Side-chain changes in a nanobody designed against ZapA

The target is cell division protein ZapA from Cryptobacteroides, possibly a single domain of it: MKRIITVPTLGGIYKFTADSPEDEEIIRKVAKAVNSKSEGLKKMYPGKTEAEISRMIALNEGIKAARMQKLLESIEDEVGIMQKELESYLDNIVKI

The starting nanobody, numbered sequentially like the target rather than by an antibody scheme: EVQLVESGGGLVQAGGSLRLSCVASGITISDNLLAWYRQPPGNERDWVATIYGSFIDYADSVKGRFTVSRDNAKNTLYLQMNSLEPEDTATYYCWDDDNKIWGQGTLVTVSS

Computed backbone of the complex, before any changes:
């Protein structure tokens, strides 16, 4: 069930399309976590602007997402290899 | 229970090296905003270094001598301290800003 939600975060108000109640929960949780991270970074880097802080968050989250995607691809490859090995093993057991 | 536990402190002569560890339990620190602080005897707690993903920054007094790193598999933050000076004598604390918790501290004493 899709819906448009309004989410306040990072000093702004943003609209998202949530594909499900679970997706809405993810969006709201991330918005809260990113806002908390922004506040922490402002305390540790008081000379940086909100734009600079936001760029730091965006880069770190982007790198994190890319690393998670590479890990997922590696797991899919490993599963594929194991499936082929199982198929080969089963084929050899059946053949006499 | 959520906690941070520092270790690796001790007595070392000037010019020496120590590696401090901060092991987290009850939380995952891998993507958190983390920092090292130190409190010299009879003084306020001073910022030493911050790590947030690939962004790492140091106080001027420790640049080039101290290195922060993180081992996500061990859920551990490290502080490698080289070329130690008597002025580095302090209790060293790790801080997790995401969870707003301090470690208990580990004492480093640098003798001349």
């Amino acid at each position: 069930m899709k819906r448009i939600i309004t989410v306040p975060t990072l000093g702004g108000i943003y609209k998202f399309t949530a594909d499900s109640p679970e997706d809405e929960e993810i969006i709201r949780k991330v918005a809260k976590a990113v806002n908390s991270k922004s506040e922490g970074l402002k305390k540790m880097y008081p000379g940086k602007t909100e734009a600079e802080i936001s760029r730091m968050i965006a880069l770190n989250e982007g790198i994190k997402a890319a690393r998670m995607q590479k890990l997922l691809e590696s797991i899919e490859d490993e599963v594929g290899i194991m499936q082929k090995e199982l198929e080969s093993y089963l084929d050899n057991i059946v053949k006499i | 229970e959520v906690q941070l536990v520092e270790s690796g402190g001790g007595l070392v002569q000037a010019g020496g090296s120590l590696r401090l560890s901060c092991v987290a339990s009850g939380i995952t620190i891998s993507d958190n905003l983390l920092a090292w602080y130190r409190q010299p005897p009879g003084n306020e707690r001073d910022w030493v270094a911050t790590i947030y993903g690939s962004f790492i920054d140091y106080a001027d007094s420790v640049k080039g001598r101290f290195t922060v790193s993180r081992d996500n598999a061990k859920n551990t933050l490290y502080l490698q301290m080289n070329s130690l000076e008597p002025e580095d004598t302090a209790t060293y604390y790790c801080w997790d800003d995401d969870n707003k918790i301090w470690g208990q501290g580990t004492l480093v004493t640098v003798s001349s």

All structures and effects on binding described here are computed predictions, not measurements.

The first variant makes two changes in the nanobody's CDR2, Y52A and S54K. Y52 lies against target K37, L41, I57 and N60, with a backbone hydrogen bond to N60, while S54 only grazes N60. The variant ranks far lower than the starting design, which remains the incumbent, the best design so far. No reliable binding arrangement emerges. Removing the ring may leave a gap, and lysine may be unwelcome near the target's basic residues, but the two effects cannot be separated.

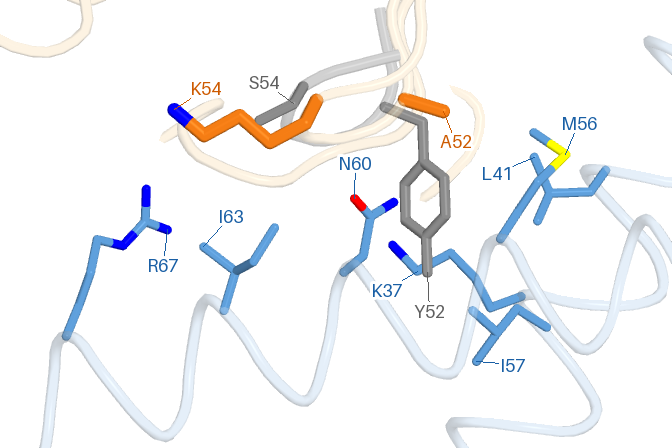
Y52A and S54K near target K37, L41, I57 and N60, with old side chains in gray, new ones in orange and target residues in blue. Dashes in these pictures mark polar contacts in a single prediction; only those that persist from model to model count as bonds in the text.

G53Y puts a large ring into CDR2 where glycine just brushes target N60. It scores below the incumbent and cannot be placed with confidence. Tyrosine may crowd the site or disturb the shape of the loop.

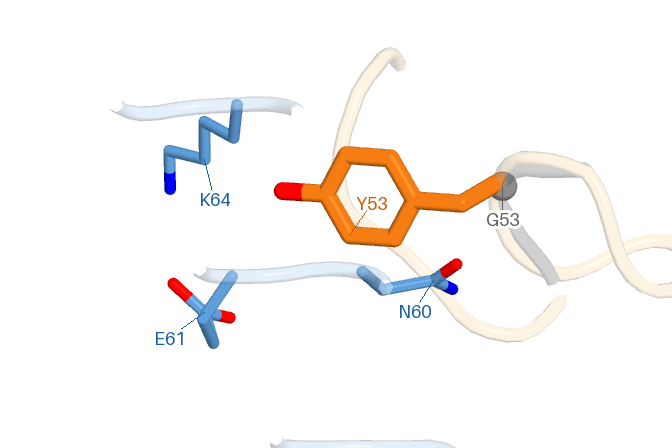
G53Y laid onto the earlier design's pose, near target N60, E61 and K64.

Next come N32T and L33F in CDR1, together with Y52N. N32 scarcely reaches target K37, L33 rests on target G40, L41 and M44, and Y52 spans the patch from K37 to N60. The combination is predicted to be strongly deleterious, and the model finds no convincing complex. Two neighboring nonpolar contacts are reshaped at once, so either could be responsible.

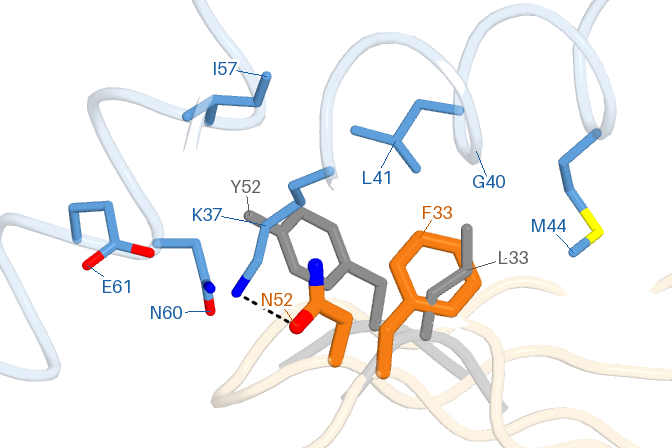
Y52N and L33F near target K37, L41, M44, I57 and N60.

S54A removes the hydroxyl from a residue in faint contact with target N60. The change is predicted to be neutral, and the incumbent stays. Alanine keeps the same faint contact, suggesting that the hydroxyl contributes little here.

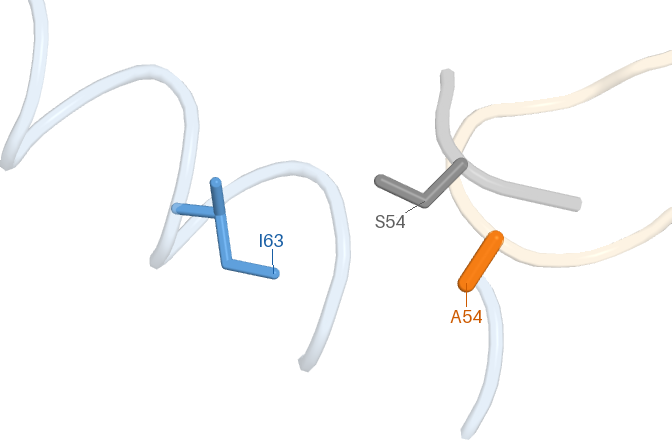
S54A beside target I63.

Another variant combines G53Q, D57W and K100E. G53 grazes target N60, D57 in CDR2 leans on target Y45, and K100 in CDR3 has no steady partner. It ranks level with the incumbent and is not kept. The nanobody repositions: Q53 meets target N60, W57 covers target G40, and E100 touches target K29 and forms a salt bridge with K32. Binder L33, however, leaves its nonpolar patch, a loss that may cancel the gains.

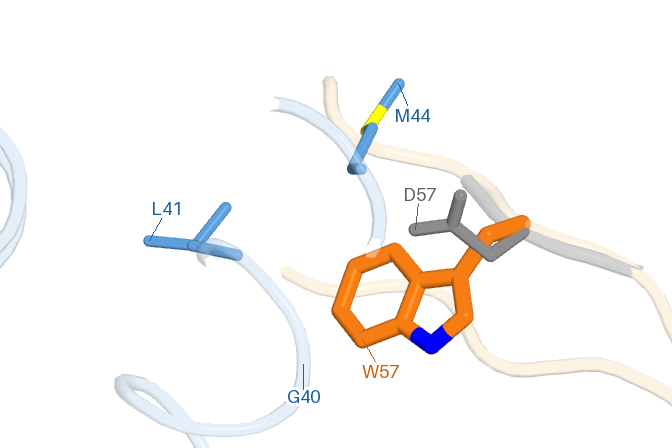
D57W near target G40, L41 and M44, with the old binder laid onto the new pose.

L33R, Y52K and G53R place positive charges on residues that touch target G40, L41 and M44, the patch from K37 to N60, and N60, respectively. This variant underperforms badly in silico, with no dependable pose. Clustering charges over nonpolar surface, close to the target's own lysines, is plausibly costly.

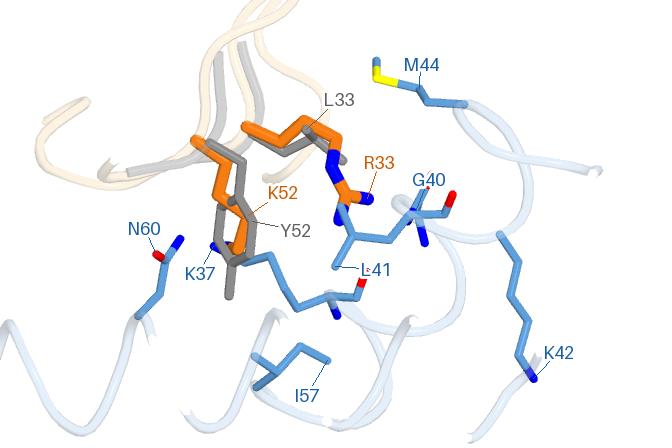
Y52K and L33R laid onto the earlier design's pose, near target K37, L41, M44 and I57.

L33R is then paired with Y52G, replacing both the leucine over target L41 and M44 and the ring over K37 and I57. The prediction is a tie, so the incumbent holds. In a shifted arrangement, R33 lies along target L41 and M44, the G52 backbone hydrogen-bonds to target Y45, and binder D98 loses its salt bridge to target K37. The tie seems to reflect a different fit, so it says little about whether the original contacts are dispensable.

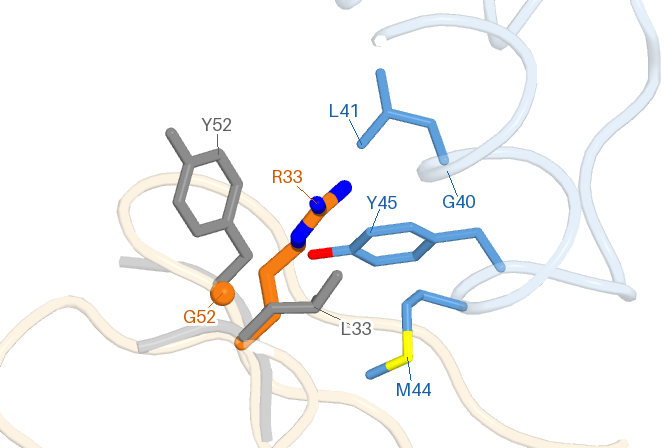
L33R and Y52G near target L41, M44 and Y45, with the old binder laid onto the new pose.

D31Q and L33F both alter CDR1. D31 touches target K64 and makes a backbone hydrogen bond to K37, and L33 covers target G40, L41 and M44. The pair comes out far behind in the prediction, without a credible complex. Losing an acid near lysines could hurt, as could forcing a rigid ring into leucine's space.

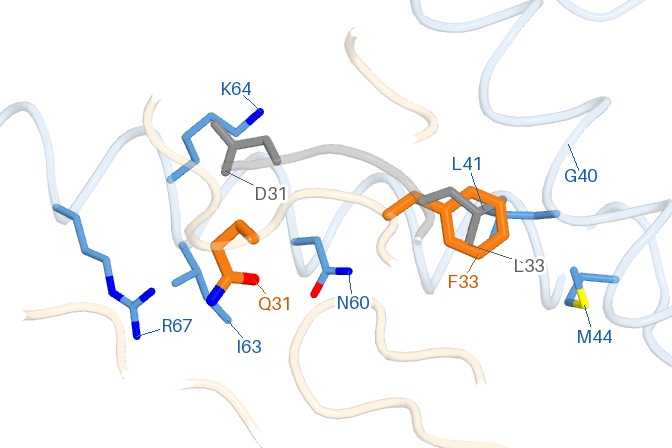
L33F and D31Q near target G40, L41, M44 and K64.

D57S shortens and neutralizes the residue beside target Y45. It scores on a par with the incumbent and is set aside. Serine still touches Y45 and hydrogen-bonds to the target M44 backbone, while binder L33 slips off G40 and M44. The charge at position 57 appears unnecessary.

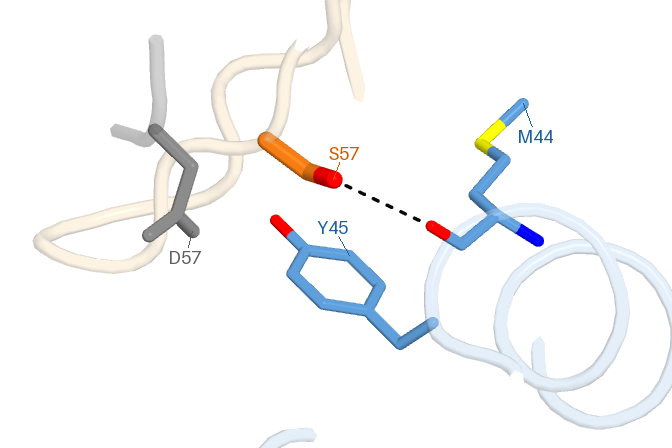
D57S beside target M44 and Y45.

Y52T and D98Q remove the ring over target K37, L41 and I57 and the CDR3 salt bridge to K37. The variant ranks neither higher nor lower. T52 retains only the backbone bond to target N60, and Q98 skims target A33, S36 and K37. New hydrogen bonds from binder S54 to target N60 and R67 may compensate, though the contacts do not fully explain such tolerance.

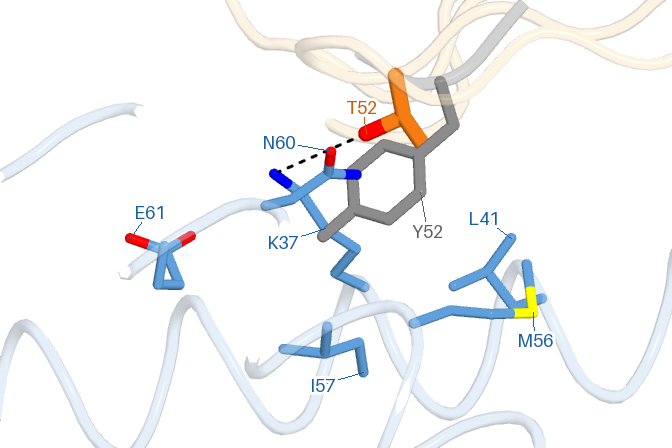
Y52T near target K37, L41, I57 and N60.

D31E lengthens the acid that touches target K64 and bonds through its backbone to K37. The predicted effect is neutral. Glutamate stays against K64 and reaches target R67 for a salt bridge, but gives up the K37 bond, which looks like an even trade.

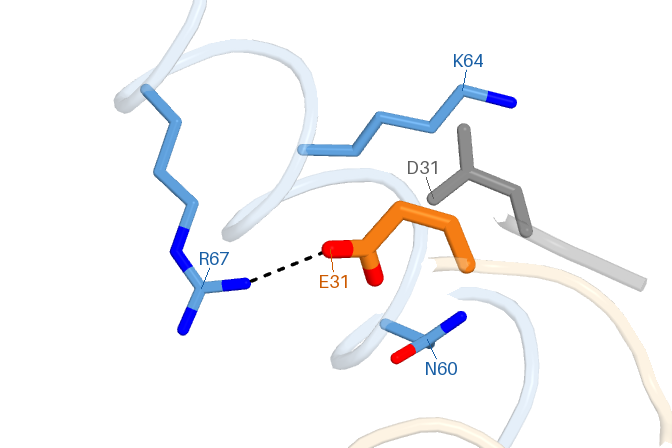
D31E near target N60, K64 and R67.

Y52I, D57P and D97N arrive together. Y52 covers the target's K37 to N60 patch, D57 touches target Y45, and D97 in CDR3 only skims target G40 and M44. The variant matches the incumbent in silico and is not adopted. I52 reaches only K37, P57 stays against Y45, and N97 hydrogen-bonds to the target S36 backbone. That bond may help offset the smaller footprint at position 52.

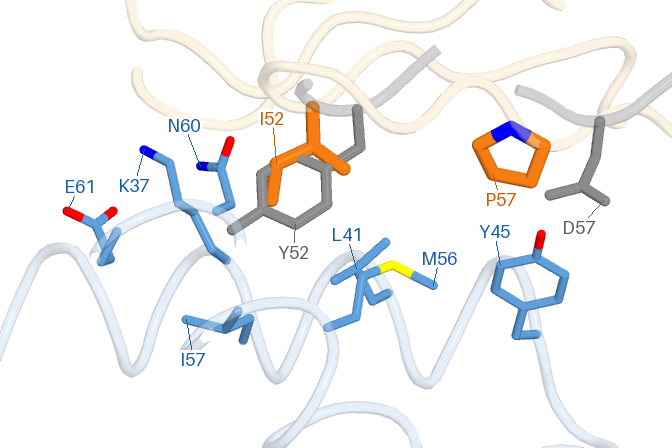
Y52I and D57P near target K37, L41, Y45 and I57.

L33F and G53A add bulk to the leucine on target G40, L41 and M44 and to the glycine near target N60. The result scores far below the incumbent, and its placement is uncertain. Suspicion falls on phenylalanine, which has appeared in other steep drops, although alanine could also strain the loop.

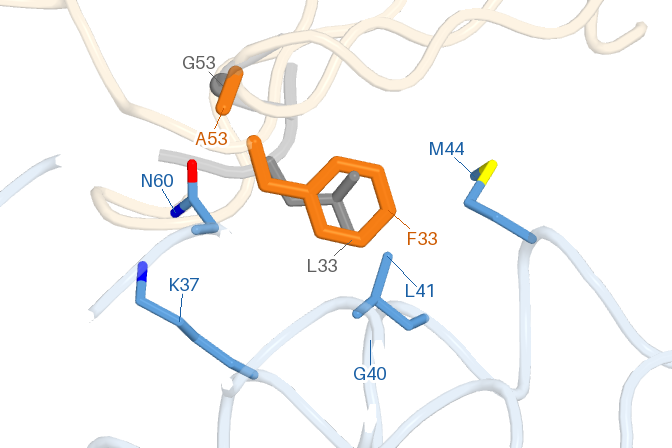
L33F and G53A near target G40, L41, M44 and N60.

Y52W enlarges the ring lying across target K37, L41, I57 and N60. This variant ranks higher and becomes the incumbent. Tryptophan touches the same residues, although the backbone bond to N60 now comes from binder S54, which also meets target I63. Framework W47 settles against target Y45, while binder D31 leaves target K64. The broader ring probably covers this partly nonpolar surface more fully. Because the change is made alone, the gain belongs to it.

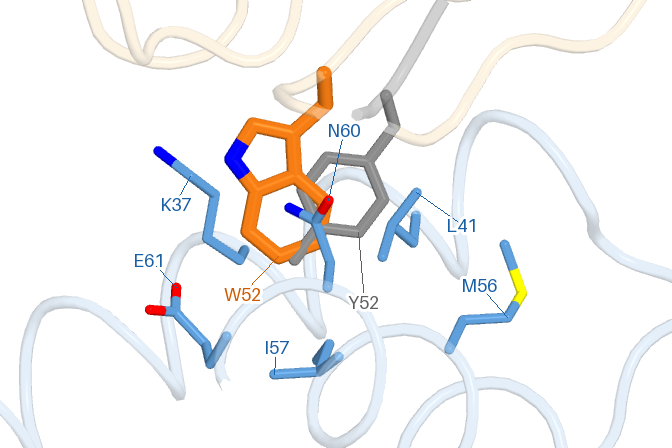
Y52W against target K37, L41, I57 and N60.

On the W52 background, L33F is tried with G53S. L33 now touches target K37 as well as G40, L41 and M44, and G53 still grazes target N60. The variant ranks far lower and yields no trustworthy pose. Every variant containing F33 has dropped sharply, whatever accompanies it. This suggests the ring fits poorly, though it is never tested alone.

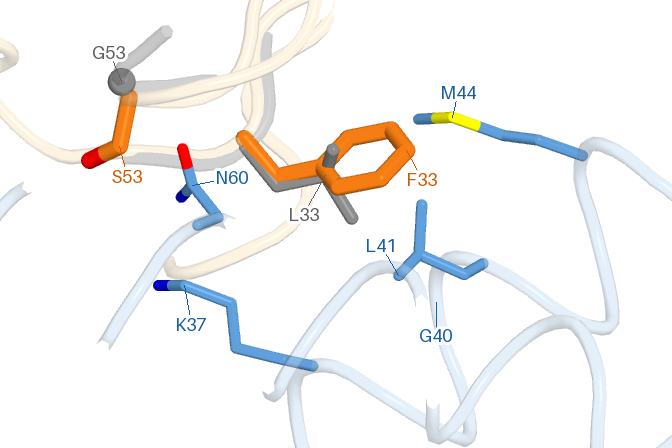
L33F and G53S laid onto the earlier design's pose, near target G40, L41, M44 and N60.

F55L and D97N change a CDR2 ring resting on target Y45 and M56 and an acid that skims target S36, G40 and M44. The pair is predicted to be beneficial, and both changes join W52 in the incumbent. L55 keeps M56 and adds a backbone bond to target N60, while N97 again bonds to the target S36 backbone. Binder K100 also reaches S36, and W52 extends to target E61. An amide can donate a hydrogen bond to a backbone carbonyl, which an ionized aspartate cannot, and leucine may let CDR2 sit closer. Neither change can be credited separately.

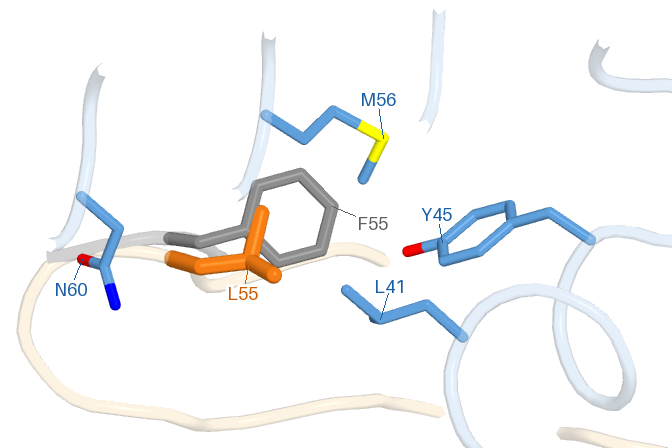
F55L near target Y45, M56 and N60.

T50N and N97T alter a CDR2 residue touching target M44 and the asparagine bonded to target S36. The variant comes out well behind in the prediction. N50 still meets M44, but T97 rests on target G40 without the S36 bond. Binder K100 loses S36 too, binder A35 and W47 lose contact with target M44 and Y45 respectively, and binder D31 approaches the like-charged target E61. The lost bonds and a more polar neighbor for methionine are both plausible causes.

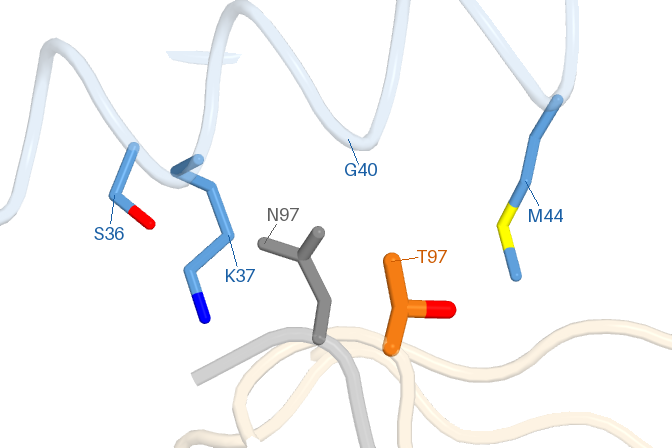
N97T near target S36, K37, G40 and M44.

T50L enlarges the residue on target M44, while W52Y restores the smaller ring over target K37, L41, I57, N60 and E61. The variant scores level with the incumbent, which stays. L50 reaches both M44 and Y45, and Y52 hydrogen-bonds to E61. Since tryptophan outperformed tyrosine earlier, leucine may be making up the difference.

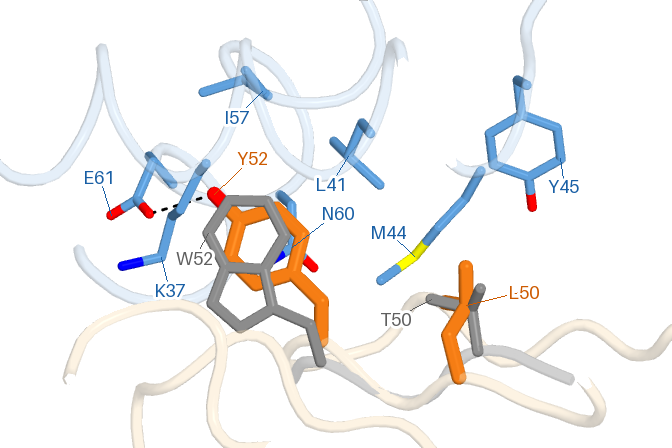
W52Y and T50L near target M44, Y45, I57, N60 and E61.

T50V, S54A and K100E come next. T50 touches target M44; S54 meets target I63 and hydrogen-bonds to R67 and, through its backbone, N60; K100 bonds to target S36. This variant outperforms the incumbent in silico, and all three changes are kept. V50 stays on M44, A54 keeps N60 and I63 but loses R67, and E100 has no steady partner. Framework Y37 and W47 make new contacts with M44, while binder L33 leaves G40 and binder A35 leaves M44. N97 adds a further bond to S36. Swapping threonine's hydroxyl for a methyl should suit methionine, and glutamate may suit the basic surface at a distance, but no change is isolated on this background.

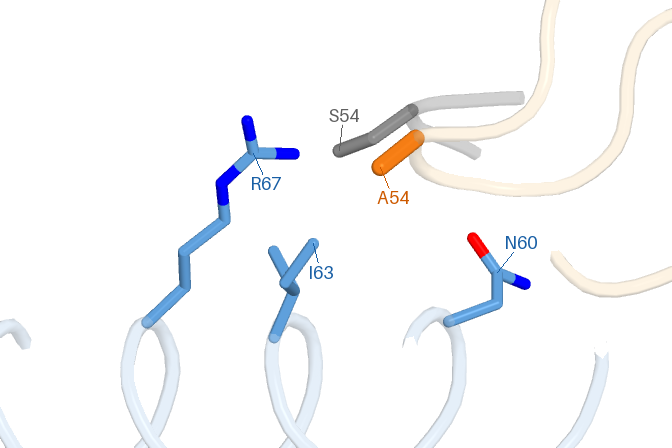
S54A near target N60, I63 and R67.

That variant is the best overall, carrying T50V, Y52W, S54A, F55L, D97N and K100E. It ranks far higher than the starting design, and its predicted interface is of moderate confidence.

Its sequence is: EVQLVESGGGLVQAGGSLRLSCVASGITISDNLLAWYRQPPGNERDWVAVIWGALIDYADSVKGRFTVSRDNAKNTLYLQMNSLEPEDTATYYCWDNDNEIWGQGTLVTVSS

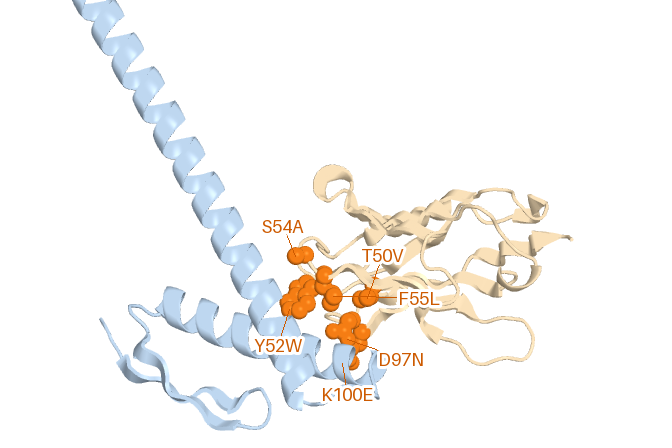
The whole final complex, with the target in pale blue, the binder in pale orange and side chains that differ from the start as orange spheres.

Against this largely helical site, the predictions favor nonpolar coverage edged with polar contacts. Binder position 52 does best with a broad aromatic ring, tryptophan, across target K37, I57, N60 and E61. Target L41 and M44 suit leucine at binder position 33, with valine at 50 and framework Y37 and W47 also gathered around M44. Alanine at 54 and leucine at 55 meet target I63 and M56 while their backbones bond to N60. At the edges, the favored design has asparagine at 97 for target S36, and acids at 31 and 98 for target K64 and K37, although the acid at 98 can be lost in some combinations. Position 57 accepts varied side chains.

The predictions disfavor tyrosine at 53 and, on evidence from combined changes, phenylalanine at 33, clustered positive charges at 33, 52 and 53, and the pairing of asparagine at 50 with threonine at 97. Shrinking position 52 gives a tie at best.